The target was a DUF2508 domain-containing protein from Bacillaceae, possibly just one domain of it. The site considered here was a largely helical surface with an adjoining loop, mixing hydrophobic and charged side chains.

Target sequence: MFFRRKNWLRNEFDQELIQQLEHLKRNWLDQQSLLERSLDPSEDAIVQTKLAEAKYFYLFKEAKKRKVKIKRP

Starting nanobody (VHH): QLQLVESGGGLVQAGGSMRLSCAASGFTFTDVMGWHRQAPGKQRELVAKIDGSGTEYDDSVKGRFTISRDNTKNTVYLQMNSLKVEDTAVYYCAAEGLSGGRFYDYWGQGTQVTVSS

Co-folded model of the target and the binder:
């Protein structure tokens, strides 16, 4: 029997979204730190760091939009 | 205490330049920082914001204002050139991001910028 309560499903989704955001942020900042300490960073390391940054801010912006759209009077 | 402290405001003649600074005290890292302004009798409006992926400017300031940040000091700057009387306002620093599982928005107390003709 599938159990669905709006608040329960929404809280679970928000928790997973926040966990993913924190993971992406940590990954980006770890790569950025390694890049900043490198004397001769590879092109691949630079590109991967930029991709990690883009993934984080893309999801950040989407998460903010979802909170606005989910708000109901 | 988490605080945003603006500095650099004051009086300047039209055509002049001014640089605002905003230090984020008590934050380990701020994801998005920006500047808003409020002229007397008007609503607060976005001037510029900066995140890790880019910058955004209000059309009225493009080409004249430049936002930048120093992540090692957790500080954002607004370089304002070719100032006009219409730029007169209280300028507020803002920071937003994700920390402790929550989105946050913080505002500074504001710094007055007055452009005289």
């Amino acid at each position: 029997m599938f159990f669905r309560r709006k608040n329960w499903l929404r809280n679970e989704f928000d928790q997973e979204l926040i966990q993913q955001l924190e993971h992406l942020k940590r990954n980006w900042l770890d790569q950025q730190s390694l890049l900043e300490r490198s004397l001769d960073p590879s092109e691949d390391a630079i590109v991967q760091t930029k991709l990690a940054e883009a993934k984080y801010f893309y999801l950040f912006k989407e998460a903010k939009k979802r909170k606005v759209k989910i708000k109901r009077p | 205490q988490l605080q945003l402290v603006e500095s650099g405001g004051g009086l300047v003649q039209a055509g002049g330049s001014m640089r605002l600074s905003c230090a984020a005290s008590g934050f380990t890292f701020t994801d998005v920082m920006g500047w808003h302004r409020q002229a007397p009798g008007k609503q607060r409006e976005l001037v510029a914001k900066i995140d890790g992926s880019g910058t955004e400017y209000d059309d009225s300031v493009k080409g004249r204002f430049t936002i930048s940040r120093d992540n090692t000091k957790n500080t954002v700057y607004l370089q304002m050139n070719s100032l006009k009387v219409e730029d007169t306002a209280v300028y507020y620093c803002a920071a937003e991001g994700l920390s402790g599982g929550r989105f946050y928005d913080y505002w500074g107390q504001g710094t007055q910028v007055t452009v005289s003709s």

Residues are numbered sequentially along each chain, not by an antibody scheme. All structures and binding effects below were predicted by a model, and none was measured. The starting nanobody, which could not be placed confidently on the target, was the first parent sequence, meaning the best design so far.

Step 1, Val32Ile/Asp51Phe/Ser53Thr, made the nanobody far more likely to bind, by the model, and became the parent sequence. A defined pose appeared, with CDR1 Ile32 against target Phe57 and Phe60. In CDR2, Phe51 lay against target Phe57 and Lys61, while Thr53 hydrogen-bonded to target Glu53. Covering exposed aromatic rings with hydrophobic side chains probably helped, though no mutation was tested alone.

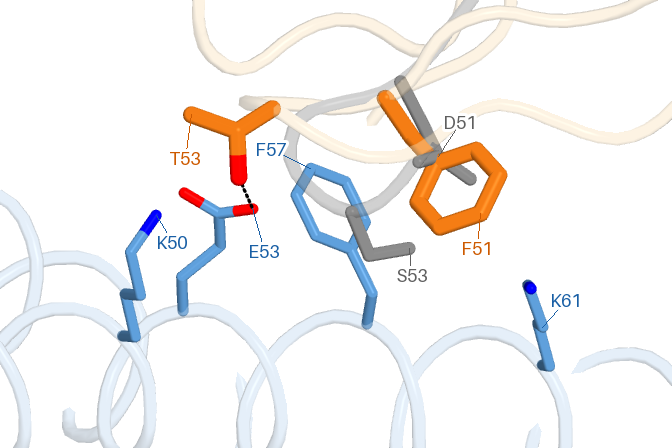
Asp51Phe/Ser53Thr, with old side chains gray, new ones orange, and target Lys50, Glu53, Phe57 and Lys61 blue. The close-ups each come from a single predicted structure, whose polar contacts are dashed; the text counts only contacts that most of the models share.

Step 2, Thr28Ser/Ser99Arg/Arg102Glu, scored level with the parent sequence and was not kept. None of these positions held a lasting target contact before or after, which may be why even a charge reversal passed unnoticed.

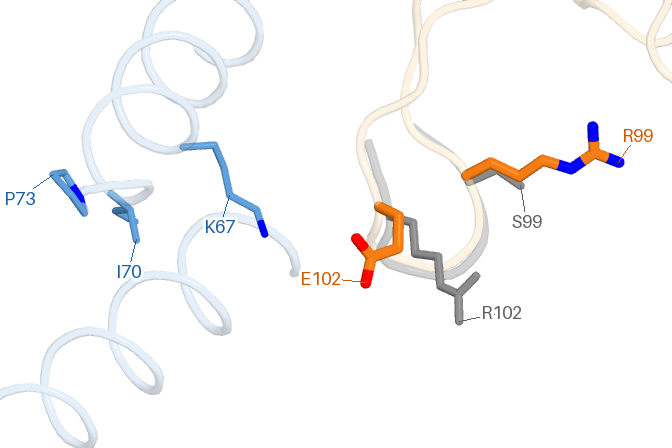
Ser99Arg/Arg102Glu with target Lys67, Ile70 and Pro73.

With Ile32Trp/Gly54Lys/Phe103Val in step 3, the modelled interaction got far weaker. No reliable pose remained. CDR3 Phe103 had nestled among target Ile18, Leu21, Phe60, Lys64 and Val68. Valine may have underfilled that patch, or tryptophan may have crowded the space that Ile32 had occupied.

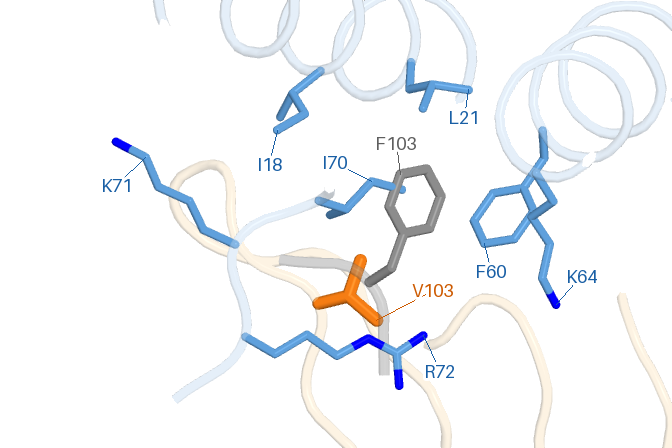
Phe103Val with target Ile18, Leu21, Phe60 and Lys64.

Step 4, Thr53Tyr/Glu96Trp/Leu98Met, scored far below the parent sequence. The model could no longer settle on a placement. All three replaced residues had been engaged: Thr53 with target Glu53, Glu96 in a salt bridge to target Lys64, and Leu98 against target Ile18, Leu21 and Glu22. The damage could have come from any of these changes.

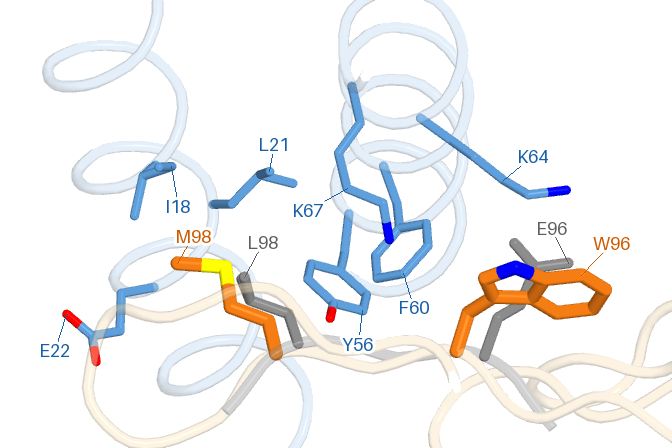
Glu96Trp/Leu98Met with target Ile18, Leu21, Glu22, Phe60 and Lys64.

In step 5, Thr30Met/Asp105Glu left the modelled interaction about the same. Met30 gave up threonine's packing against target Lys25, Trp28 and Leu29, and Glu105 lost aspartate's salt bridge to target Lys64. Meanwhile, binder Asp31 gained a salt bridge to target Lys25 and a hydrogen bond to target Tyr56, perhaps offsetting those losses.

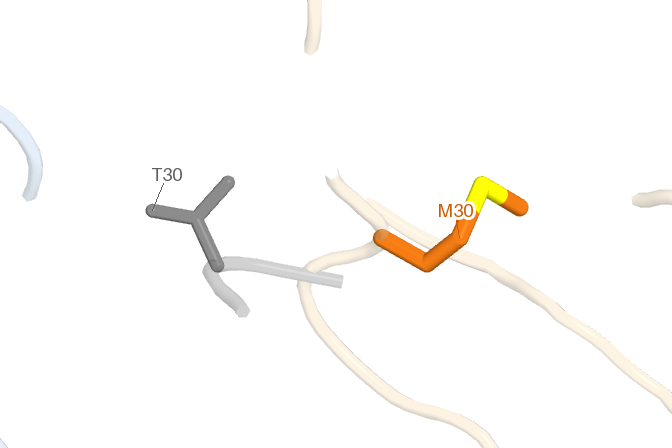
Thr30Met, with the old binder overlaid on the new pose and no target residue close enough to draw.

Step 6, Ser99Arg/Gly100Ser, was about as likely to bind as the parent sequence, by the model. Binder position 99 still had no stable partner, and position 100 only grazed target Glu22 either way. Binder Phe51 slipped off target Lys61 at no evident cost.

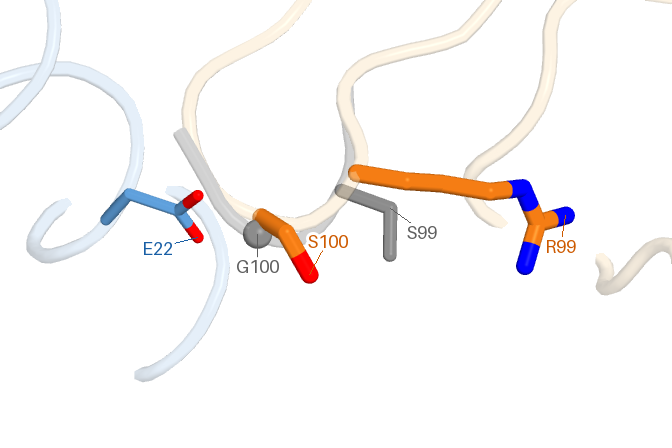
Ser99Arg/Gly100Ser with target Glu22.

Leu98Lys/Gly101Arg/Arg102Phe, in step 7, made binding far less likely, by the model. The pose became uncertain. Leu98 had covered target Ile18 and Leu21 and made a backbone hydrogen bond with target Lys25. Putting a charge on that greasy patch, near another lysine, was a plausible cause, although the other mutations may have contributed.

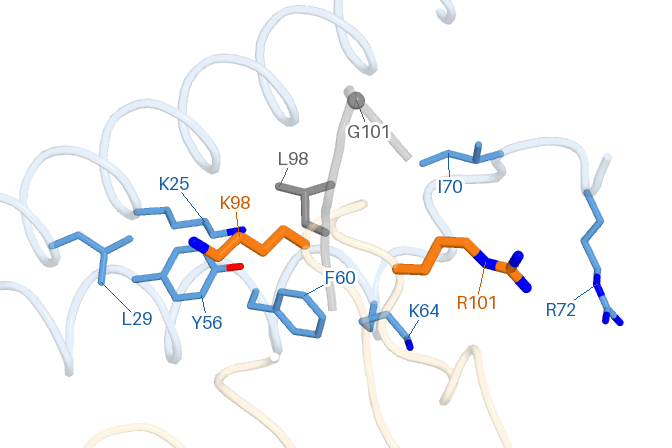
Leu98Lys/Gly101Arg overlaid on the earlier pose, with target Lys25, Leu29, Tyr56, Phe60 and Ile70.

Step 8, Phe51Leu/Thr55Ala/Arg102Glu, scored about the same as the parent sequence. Leu51 still met target Phe57, though not Lys61, while binder positions 55 and 102 remained unengaged. An aromatic ring therefore seemed dispensable at position 51 when another hydrophobic group took its place.

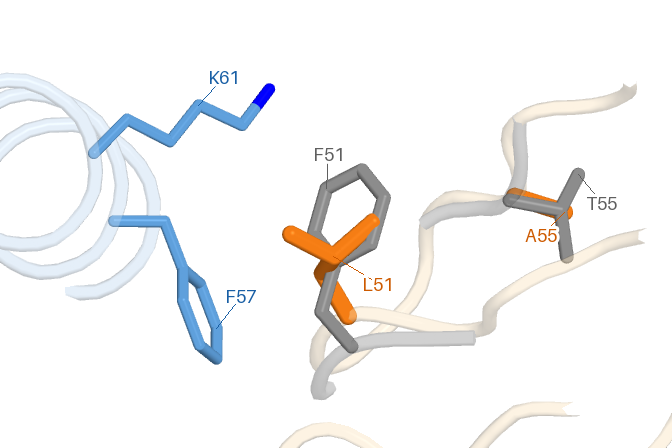
Phe51Leu/Thr55Ala with target Phe57 and Lys61.

Step 9 introduced Ile32Leu/Gly52Ser/Phe103Trp, and the modelled interaction became much weaker. Despite the fairly conservative chemistry, no convincing pose emerged. Tryptophan may have been too large for the Phe103 site. Alternatively, leucine's different branching may have fitted target Phe57 and Phe60 poorly, or serine disturbed CDR2 where glycine had skimmed the target.

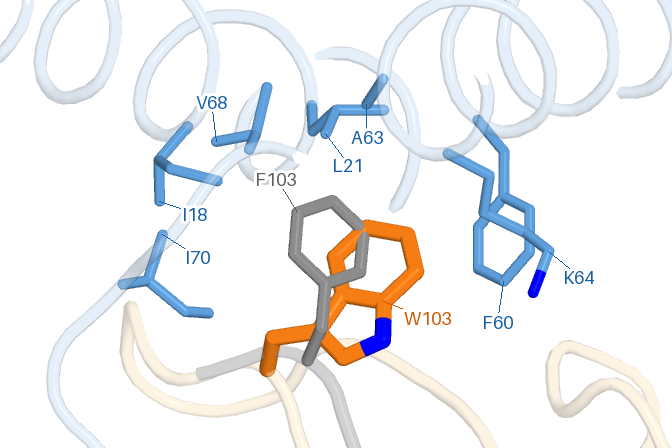
Phe103Trp with target Ile18, Leu21, Phe60, Ala63 and Val68.

In step 10, Phe29Tyr/Gly100Lys/Gly101Arg scored below the parent sequence. Arg101 added a salt bridge to target Glu22, a hydrogen bond to target Gln15 and packing against target Ile18. In CDR1, however, Tyr29 only brushed target Trp28, where phenylalanine had packed, and Thr30 disengaged as Asp31 found target Lys25 and Tyr56. The lost packing may have outweighed the new polar contacts.

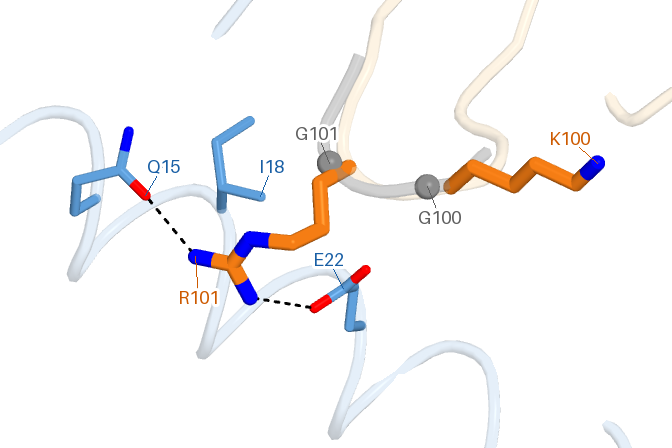
Gly100Lys/Gly101Arg with target Gln15, Ile18 and Glu22.

Step 11, Thr30Val/Phe51Asp/Thr53Ser, was far less likely to bind, by the model. It undid both CDR2 mutations from step 1, and the defined pose vanished even with Ile32 retained. Aspartate was probably a poor neighbor for target Phe57 and may also have been repelled by target Glu53.

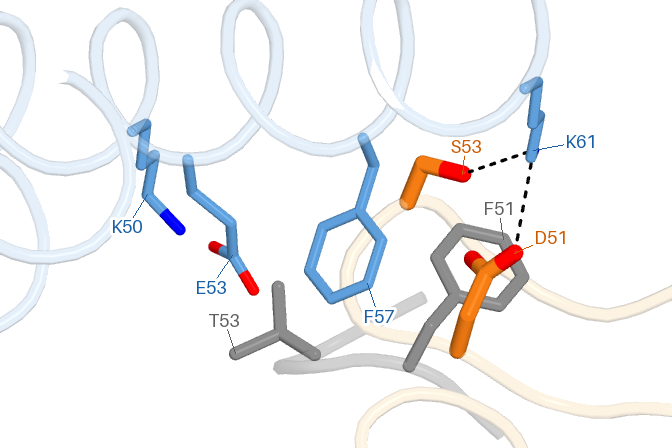
Phe51Asp/Thr53Ser with target Lys50, Glu53, Phe57 and Lys61.

Phe29Leu/Phe51Met/Phe103Gln, in step 12, greatly weakened the modelled interaction. The pose shifted, and of the target patch that Phe103 had covered, Gln103 reached only Phe60. Binder Leu29 lost target Trp28, whereas Met51 preserved its position's contacts. That suggested the missing rings at 103 and 29 as the likelier causes.

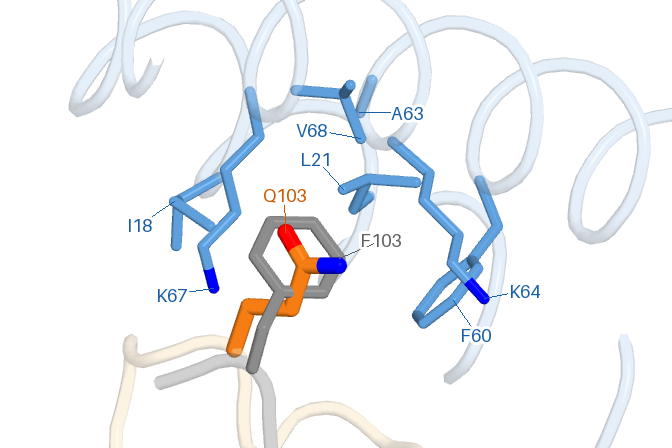
Phe103Gln with target Ile18, Leu21, Phe60, Lys64 and Val68.

Step 13, Thr30Val/Arg102Glu, scored above the parent sequence and replaced it. Neither new residue touched the target consistently. Position 30 released target Lys25, Trp28 and Leu29, while binder Asp31 gained its salt bridge to target Lys25 and hydrogen bond to target Tyr56. Variants with Arg102Glu had been neutral, hinting at a role for valine. Still, similar CDR1 exchanges had occurred without a gain in steps 5, 10 and 12, so the contacts were only a partial explanation.

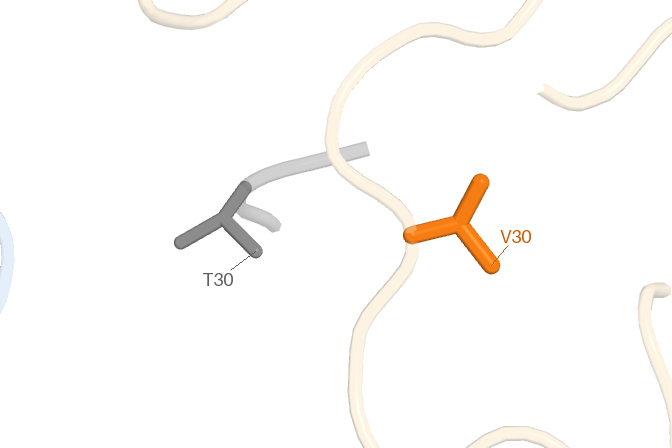
Thr30Val, with the old binder overlaid on the new pose and no target residue within drawing range.

In step 14, Thr28Ser/Gly100Ser/Gly101Leu scored on a par with the new parent sequence and was set aside. Leu101 kept glycine's backbone hydrogen bond to target Glu22 and added packing against target Ile18 and Glu22, while the serines changed little. The contacts did not reveal why this brought no benefit.

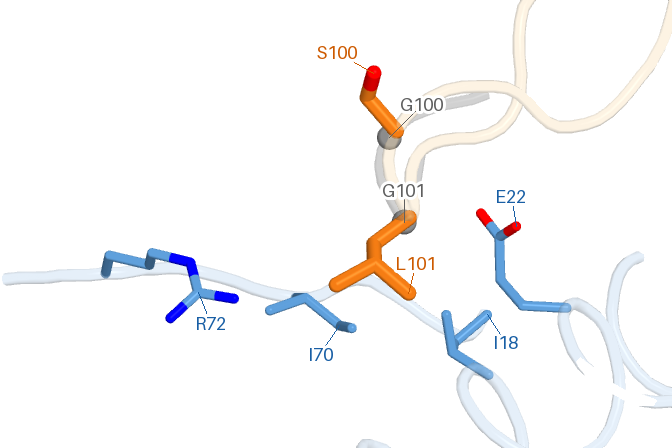
Gly100Ser/Gly101Leu with target Ile18, Glu22, Ile70 and Arg72.

After Thr53Ala/Gly54Ile/Gly101Ala in step 15, the modelled interaction was far weaker. Ala53, lacking a hydroxyl, held target Glu53 only through a backbone hydrogen bond, and Ile54 found no partner. Ala101 lost the backbone bond to target Glu22, and binder Phe103 drew away from target Leu21. Loosening both CDR2 and CDR3 probably accounted for the drop.

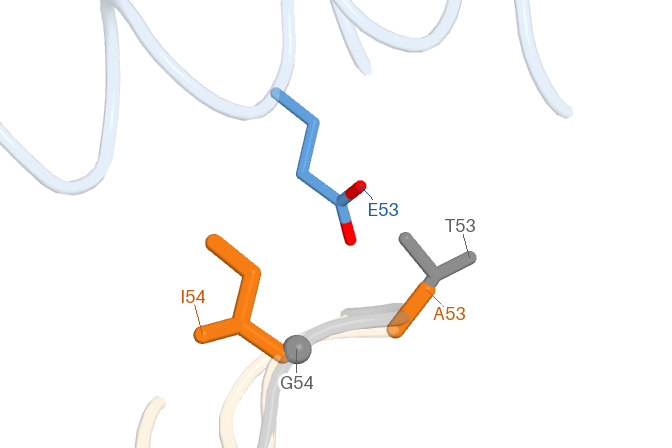
Thr53Ala/Gly54Ile with target Glu53.

Step 16, Thr28Ser/Ser99Arg/Gly101Leu, strengthened the modelled interaction and was carried forward. Leu101 traded glycine's backbone hydrogen bond for packing against target Ile18, Gln19, Glu22 and Ile70, and binder Glu102 formed a salt bridge with target Arg72. Ser28 and Arg99 had no lasting contacts. This variant differed from step 14 only at positions 99 and 100, so those residues may have influenced how CDR3 presented the leucine.

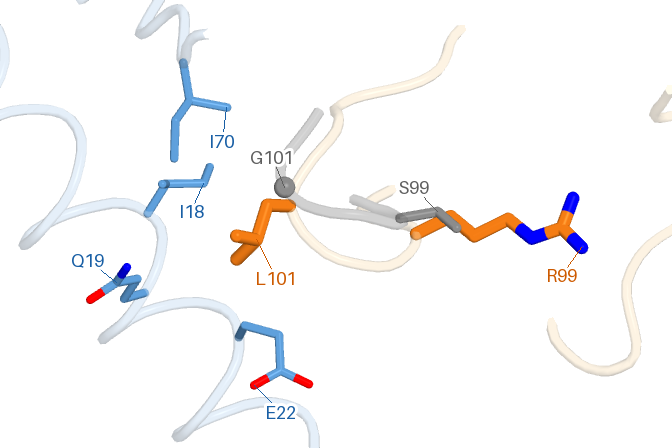
Ser99Arg/Gly101Leu with target Ile18, Gln19, Glu22 and Ile70.

Gly52Tyr/Thr53His/Glu96Trp, in step 17, was less likely to bind, by the model. Tyr52 reached target Trp28, Gln32 and Glu36, and His53 kept target Glu53 but lost a hydrogen bond that threonine had by then made to target Lys50. Trp96 still lay against target Phe60, but the salt bridges from binder positions 96 and 105 to target Lys64 both disappeared. That loss may have outweighed the tyrosine's gains.

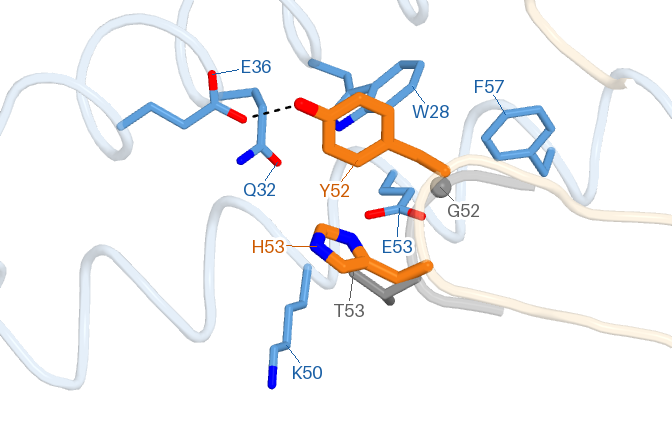
Gly52Tyr/Thr53His with target Trp28, Gln32, Glu36, Lys50 and Glu53.

Step 18, Asp31Trp/Glu102Trp/Phe103Tyr, scored far below the parent sequence. The nanobody had no dependable placement. The tryptophans removed the acidic partners of target Lys25 and Arg72, and tyrosine brought a hydroxyl to the largely hydrophobic Phe103 site. Any of these could have been responsible.

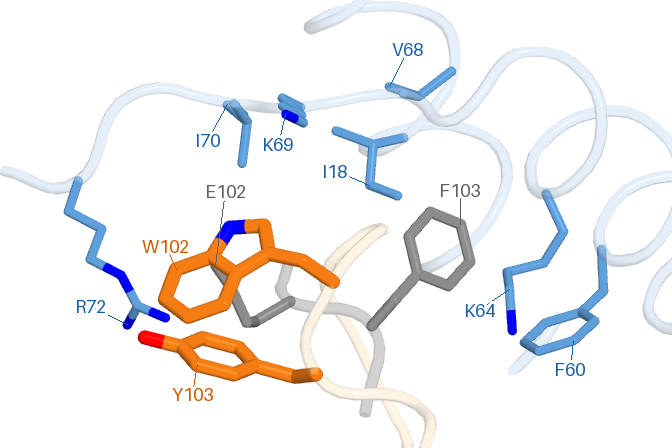
Glu102Trp/Phe103Tyr overlaid on the earlier pose, with target Ile18, Phe60, Lys64, Val68 and Arg72.

The best design came from step 16 and carried Thr28Ser/Thr30Val/Val32Ile/Asp51Phe/Ser53Thr/Ser99Arg/Gly101Leu/Arg102Glu. It scored far above the start, with a moderately confident predicted interface.

Final sequence: QLQLVESGGGLVQAGGSMRLSCAASGFSFVDIMGWHRQAPGKQRELVAKIFGTGTEYDDSVKGRFTISRDNTKNTVYLQMNSLKVEDTAVYYCAAEGLRGLEFYDYWGQGTQVTVSS

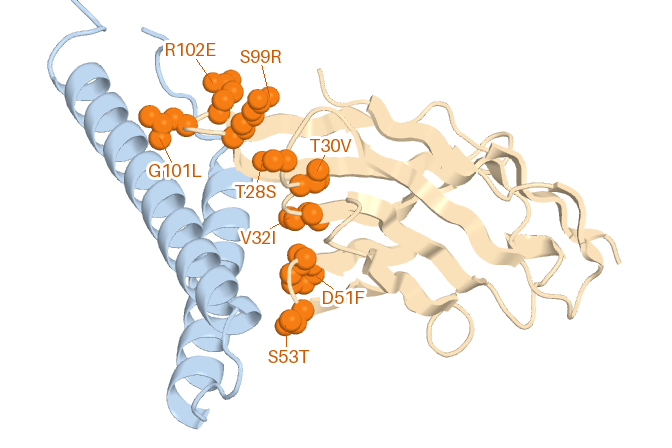
The final complex, with the target pale blue, the binder pale orange and side chains that differ from the start as orange spheres.

For this target, the predictions favored hydrophobic coverage of two neighboring patches. Binder Ile32 and Phe51 (or leucine at 51) covered the area around target Phe57 and Phe60. Binder Leu98 and Phe103, joined by Leu101 in a suitable loop context, covered target Ile18, Leu21, Val68 and Ile70. Binder Phe29 added packing at target Trp28. Around these, the model preferred acidic binder residues facing basic target ones: Asp31 with Lys25, Glu96 and Asp105 with Lys64, and Glu102 with Arg72. Binder Thr53 supplied a compact hydrogen-bonding partner for target Lys50 and Glu53.

The predictions argued against replacing binder Phe103 with anything smaller, larger or more polar, placing charge at 51 or 98, and swapping the paired acids for tryptophan. Each of those warnings was inferred from combined mutations, and added contacts alone did not reliably strengthen the modelled interaction.